Interviewer: The target is an HTH arsR-type domain-containing protein: MDKKQSIEAFAALSQETRLDVFRLLIKVGPEGMLAGEIGEHFAIKQNTMSANLAILNRAGLVRSQREGRAIRYFSDIDGVKGLLEFLLEDCCGGKPQLCQPVIASLACAC

The starting nanobody, numbered sequentially rather than by an antibody scheme, is: QVQLQESGGGLVQPGGSLRLSCAASGTTFSSAVGGWYRQAPGKERELVASIISVGITNYAESVEGRFTISRDNVKNTLYLQMNSLKPEDTAMYYCRDSKHQSWGQGTQVTVSS

Here is the predicted structure of the unmutated complex.
Amino acid sequence: MDKKQSIEAFAALSQETRLDVFRLLIKVGPEGMLAGEIGEHFAIKQNTMSANLAILNRAGLVRSQREGRAIRYFSDIDGVKGLLEFLLEDCCGGKPQLCQPVIASLACAC
Amino acid sequence: QVQLQESGGGLVQPGGSLRLSCAASGTTFSSAVGGWYRQAPGKERELVASIISVGITNYAESVEGRFTISRDNVKNTLYLQMNSLKPEDTAMYYCRDSKHQSWGQGTQVTVSS
């Protein structure tokens, strides 16, 4: 993930609803959730939820799959990985021991 | 046709507790989302609490910390434990899951001294 893509990802997450939706999809895991179910869970109207999911999708943070007439959404773990890798690229002035505690603490994020 | 039946409402003093139940007939609570809603006179129906199949919950800000939603998949029942009740919690309470197309009759909760 490059700098431009990373800025888009942060912009997508910089809104309370989109952050909540993204974190929900992370917690739900590989099963994902239908767009309608996400909206119902947060009490957000269908058109507003669809717009939020589209922003997250364009930013590479979620992916979707058509299931008949419904759309199921998933977190995009590769997008998250790419964002974190960009943030930590060449970290700590070439002193990896300074960054290792941060990296180790992320290992339990599943 | 799936029918949801709410029960457990009543009259209670401020600070009191009630436990609402929602039983499904004709199907199970196997849907991804179950929820409790309420409607006070002259107001729109609002989500009070929801729970998804993996156990993740969401609460309206006005009830967070006081209400607890839970699901019993063996008994096919959705619950709402309401503690520290306030007069503003007075409303008709409804349960719903993602498969339902219409609202039931609900159960009345009245909080007054």

Designer: Every structure and every effect of a replacement here is computed, not measured.

Interviewer: What does N58D do, in the binder's CDR2?

Designer: It comes out behind in the prediction. Asn58 lies against the target's His41 and hydrogen-bonds to its backbone. Aspartate adds a charge and cannot donate a hydrogen bond, which may be why the variant has no reliable modelled position on the target.

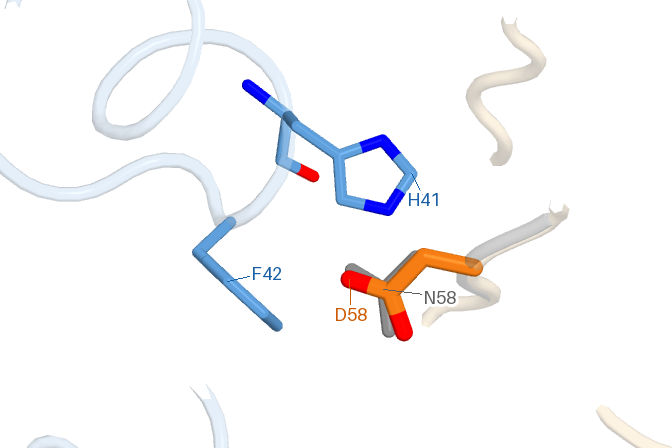
N58D, laid onto the earlier pose, near the target's His41 and Phe42, with the old side chain gray, the new one orange and target residues blue. Only one of the repeated predictions is pictured each time, with dashes for its possible hydrogen bonds; the text counts only contacts that most of the models share.

Interviewer: And T28I/N58Y?

Designer: The pair scores about level with the baseline. The binder's Tyr58 gives up the hydrogen bond but rests against the target's His41 and Phe42, perhaps an even trade. Position 28, in CDR1, makes no lasting contact either way.

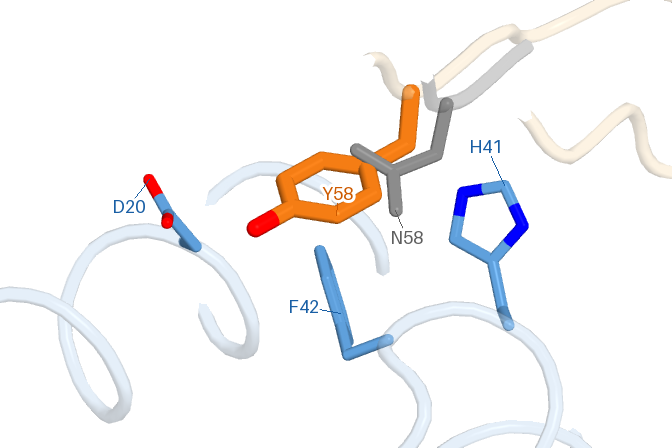
N58Y with the target's Asp20, His41 and Phe42.

Interviewer: How does T57W/N58G fare?

Designer: It is inferior by the score, with no dependable placement. Glycine removes the side chain that holds the target's His41, while a bulky tryptophan replaces a threonine that only grazes it. Either could be responsible.

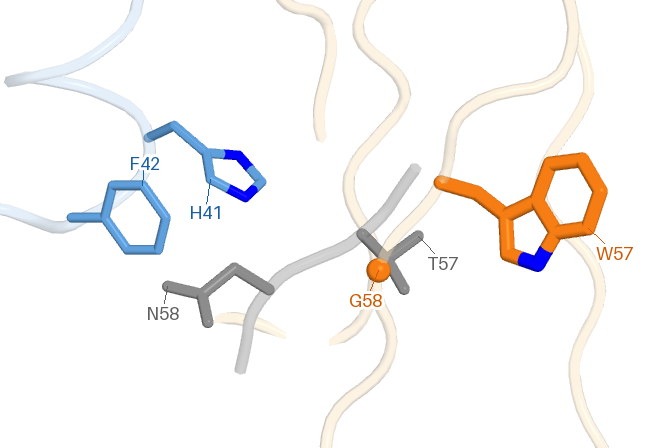
N58G and T57W with the target's His41 and Phe42.

Interviewer: What about I52T/V54P, also in CDR2?

Designer: The predicted effect is positive, and this becomes the baseline. The smaller Thr52 keeps isoleucine's contacts with the target's Met33 and His41, while Pro54 loses valine's faint touch on Val28 and Glu31. Elsewhere, the binder's Ile56 gains the target's Val28, and its Ala32 leaves Glu37. Proline may stiffen the loop usefully, but the two effects cannot be separated.

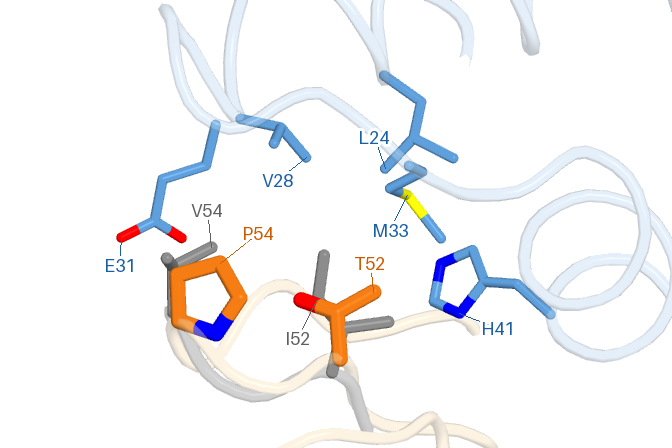
I52T and V54P with the target's Leu24, Val28, Glu31, Met33 and His41.

Interviewer: What happens with A32G/N58H?

Designer: It scores above the baseline, and both replacements are carried forward. The binder's Asn58 by now touches the target's Phe42 as well as His41; His58 keeps both, without the hydrogen bond. A ring may suit these aromatic neighbours. Gly32 brushes the target's Glu37, which Ala32 no longer does, so it could also contribute.

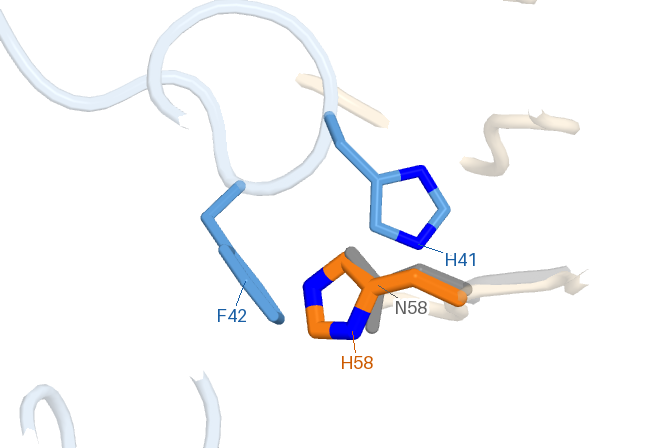
N58H with the target's His41 and Phe42.

Interviewer: What does H58S do from there?

Designer: It falls far behind in the prediction. Serine restores a hydrogen bond to the backbone of the target's His41 but loses Phe42. The binder's Val33 lets go of Glu40 and His41, and its Ser98 of Glu40. New contacts from the binder's Ser53 to Glu31 and Pro54 to Val28 apparently cannot compensate. Covering the aromatic pair seems to matter more than the hydrogen bond.

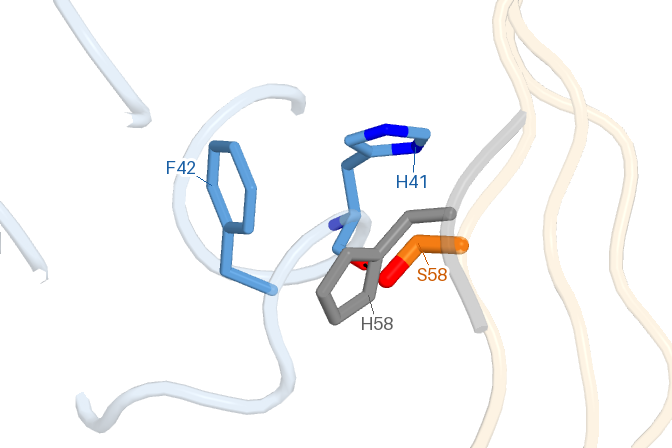
H58S with the target's His41 and Phe42.

Interviewer: And V33I/I56A?

Designer: The predicted effect is strongly negative, and the binding arrangement becomes uncertain. In the baseline, Val33 of CDR1 sits against the target's Glu37, Glu40 and His41, while Ile56 covers Leu24, Lys27 and Val28. Isoleucine may crowd the first site, and alanine probably leaves the second bare.

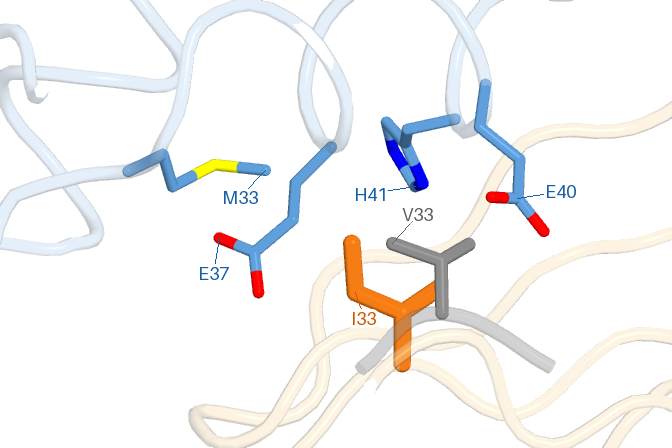
V33I with the target's Met33, Glu37, Glu40 and His41.

Interviewer: What comes of P54R?

Designer: It scores below the baseline. Pro54 only skims the target's Val28, whereas arginine forms a salt bridge with Glu31. That attractive-looking contact does not explain the result; perhaps proline's constraint on the loop is worth more.

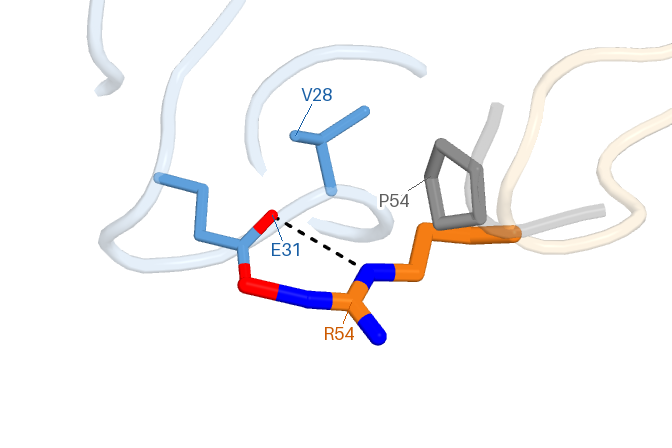
P54R with the target's Val28 and Glu31.

Interviewer: How about G32D/S50P?

Designer: This is far inferior by the score, with no trustworthy docking. The binder's Ser50 nestles against the target's His41, hydrogen-bonding to both its side chain and its backbone, and proline has no hydroxyl to do that. Aspartate also brings negative charge to where Gly32 brushes the target's Glu37. Both are plausible causes.

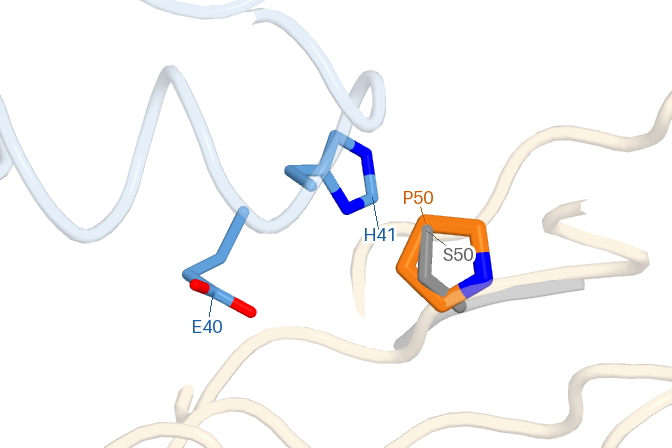
S50P, laid onto the earlier pose, with the target's Glu40 and His41.

Interviewer: What does I56M/H58N give?

Designer: A negative predicted effect. Met56 keeps the target's Leu24 and Lys27 but misses Val28. Asn58 recovers the backbone hydrogen bond to His41, yet loses the ring's close fit against His41 and Phe42. The binder seems to shift: its Pro54 gains Lys27 and Val28, its Thr52 trades Met33 for Leu24, and its Val33 and Ser98 leave Glu40.

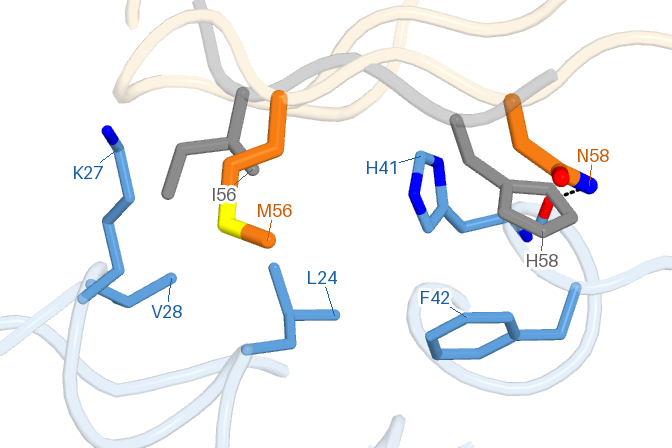
I56M and H58N with the target's Leu24, Lys27, Val28, His41 and Phe42.

Interviewer: And S98G, in CDR3?

Designer: It comes out ahead in the prediction and becomes the baseline. Ser98 presses against the target's Glu40, whereas glycine hardly reaches it. Less contact is favored here, possibly because the glutamate gains room or the loop settles more easily.

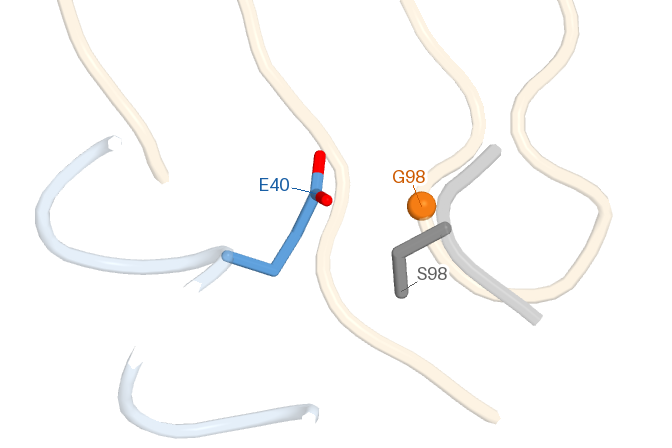
S98G with the target's Glu40.

Interviewer: What is the effect of S50L/H58T?

Designer: The variant scores far below the baseline and has no convincing placement. Leucine cannot make serine's hydrogen bonds to the target's His41, and threonine lacks the ring that meets His41 and Phe42. This step alone cannot divide the blame.

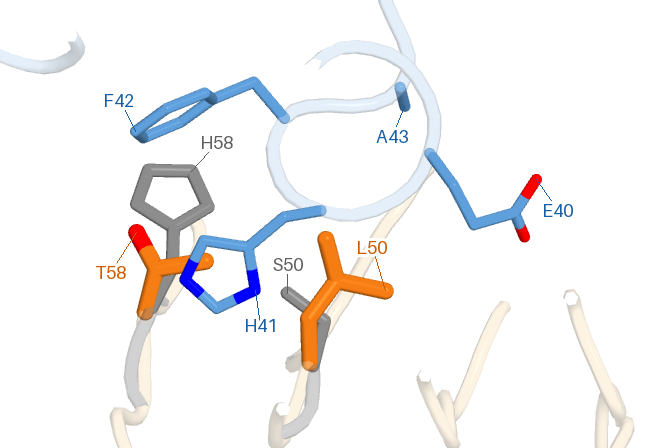
S50L and H58T, laid onto the earlier pose, with the target's Glu40, His41, Phe42 and Ala43.

Interviewer: What about G98D?

Designer: The predicted effect is large and negative. Where glycine leaves space, aspartate pushes against the target's Glu40. Two negative charges sit close together, so repulsion is the likely cause.

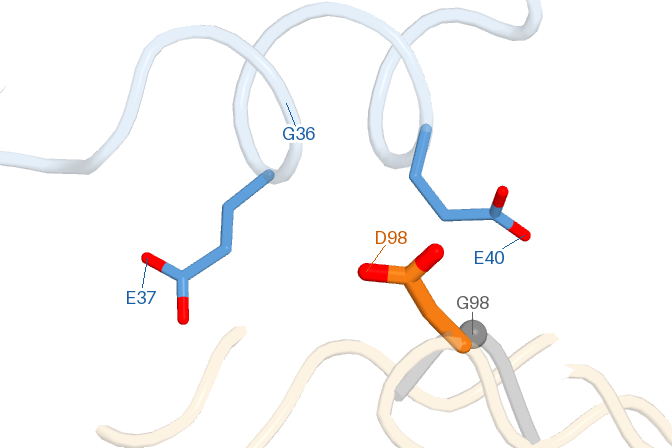
G98D with the target's Gly36, Glu37 and Glu40.

Interviewer: And S50L by itself?

Designer: It too lands far behind in the prediction, again without a reliable arrangement. This replacement is therefore enough for a large loss, leaving the effect of H58T unknown. Leucine probably both removes the hydrogen bonds to the target's His41 and overfills the space beside it.

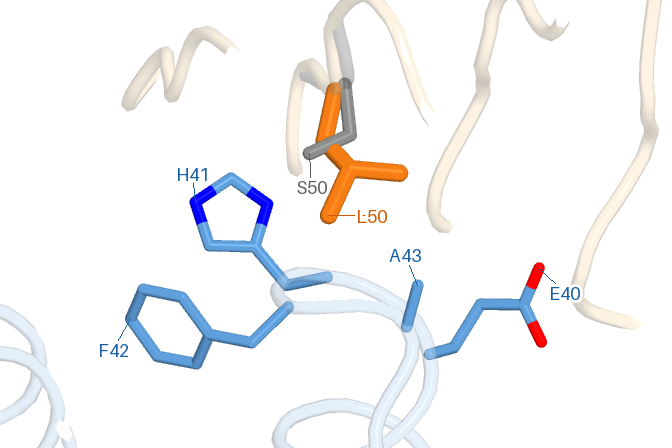
S50L, laid onto the earlier pose, with the target's Glu40, His41, Phe42 and Ala43.

Interviewer: How does T57R/G98Q do?

Designer: By the score it is inferior. Arg57, like threonine, only grazes the target's His41. Gln98 leans on Glu37 and Glu40, and in the binder's framework Tyr37 gains a hydrogen bond to Glu40 while Leu47 loses Phe42. The result fits a preference for free space at position 98, though the arginine may share responsibility.

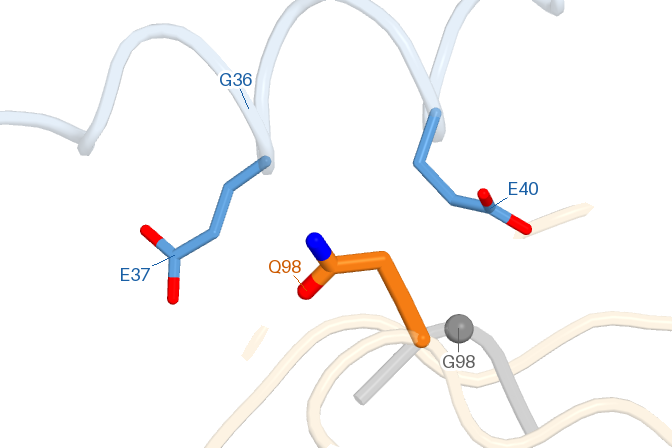
G98Q with the target's Gly36, Glu37 and Glu40.

Interviewer: And T52M/I56A?

Designer: It scores well below the baseline, by a large margin, and its placement is uncertain. Methionine is longer than the threonine that fits against the target's Met33 and His41, and alanine is probably too short to cover Leu24, Lys27 and Val28. Both variants containing I56A fall sharply, which casts suspicion on it, but it never appears alone.

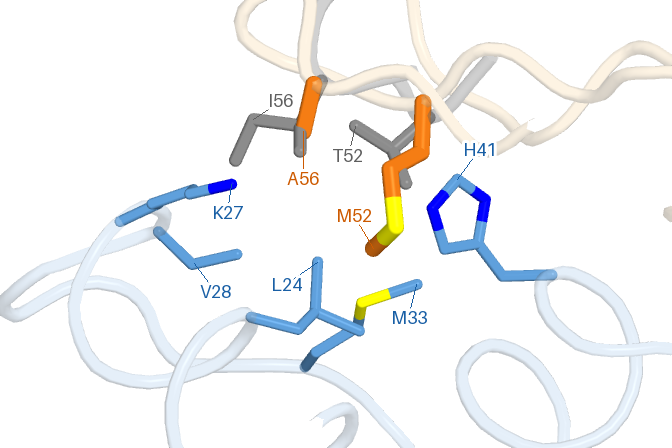
T52M and I56A, laid onto the earlier pose, with the target's Leu24, Lys27, Val28, Met33 and His41.

Interviewer: Which design is best overall?

Designer: The one carrying A32G/I52T/V54P/N58H/S98G, which scores far above the start and has a confidently predicted interface: QVQLQESGGGLVQPGGSLRLSCAASGTTFSSGVGGWYRQAPGKERELVASITSPGITHYAESVEGRFTISRDNVKNTLYLQMNSLKPEDTAMYYCRDGKHQSWGQGTQVTVSS

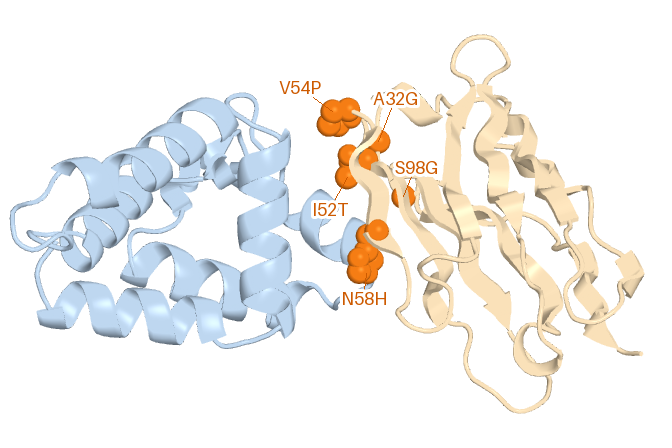
The whole final complex, with the target pale blue, the binder pale orange and side chains that differ from the start as orange spheres.

Interviewer: What does this target want from a binder?

Designer: The predictions favor a close fit around the target's His41. On the binder, that means a small hydrogen-bonding serine at 50, compact side chains such as Val33 and Thr52, and apparently a ring at 58, histidine in the best design, that also reaches the target's Phe42.

The binder's branched, hydrophobic Ile56 covers the target's Leu24, Lys27 and Val28, with Pro54 favored over arginine nearby. In the framework, Leu47 meets the target's Phe42 and Ala43, and Tyr37 meets Ala43. The target's Glu40 forms a salt bridge with the binder's Arg96, and glycine is preferred next to it at 98. Arg96, Tyr37 and Leu47 are never varied, so their importance rests on modelled contacts alone.

The predictions disfavor acidic residues at binder positions 58 and 98, bulk at 50, a small side chain at 58 and, less certainly, trimming 56. An added hydrogen bond or salt bridge does not by itself improve predicted binding, particularly when the fit around it is lost.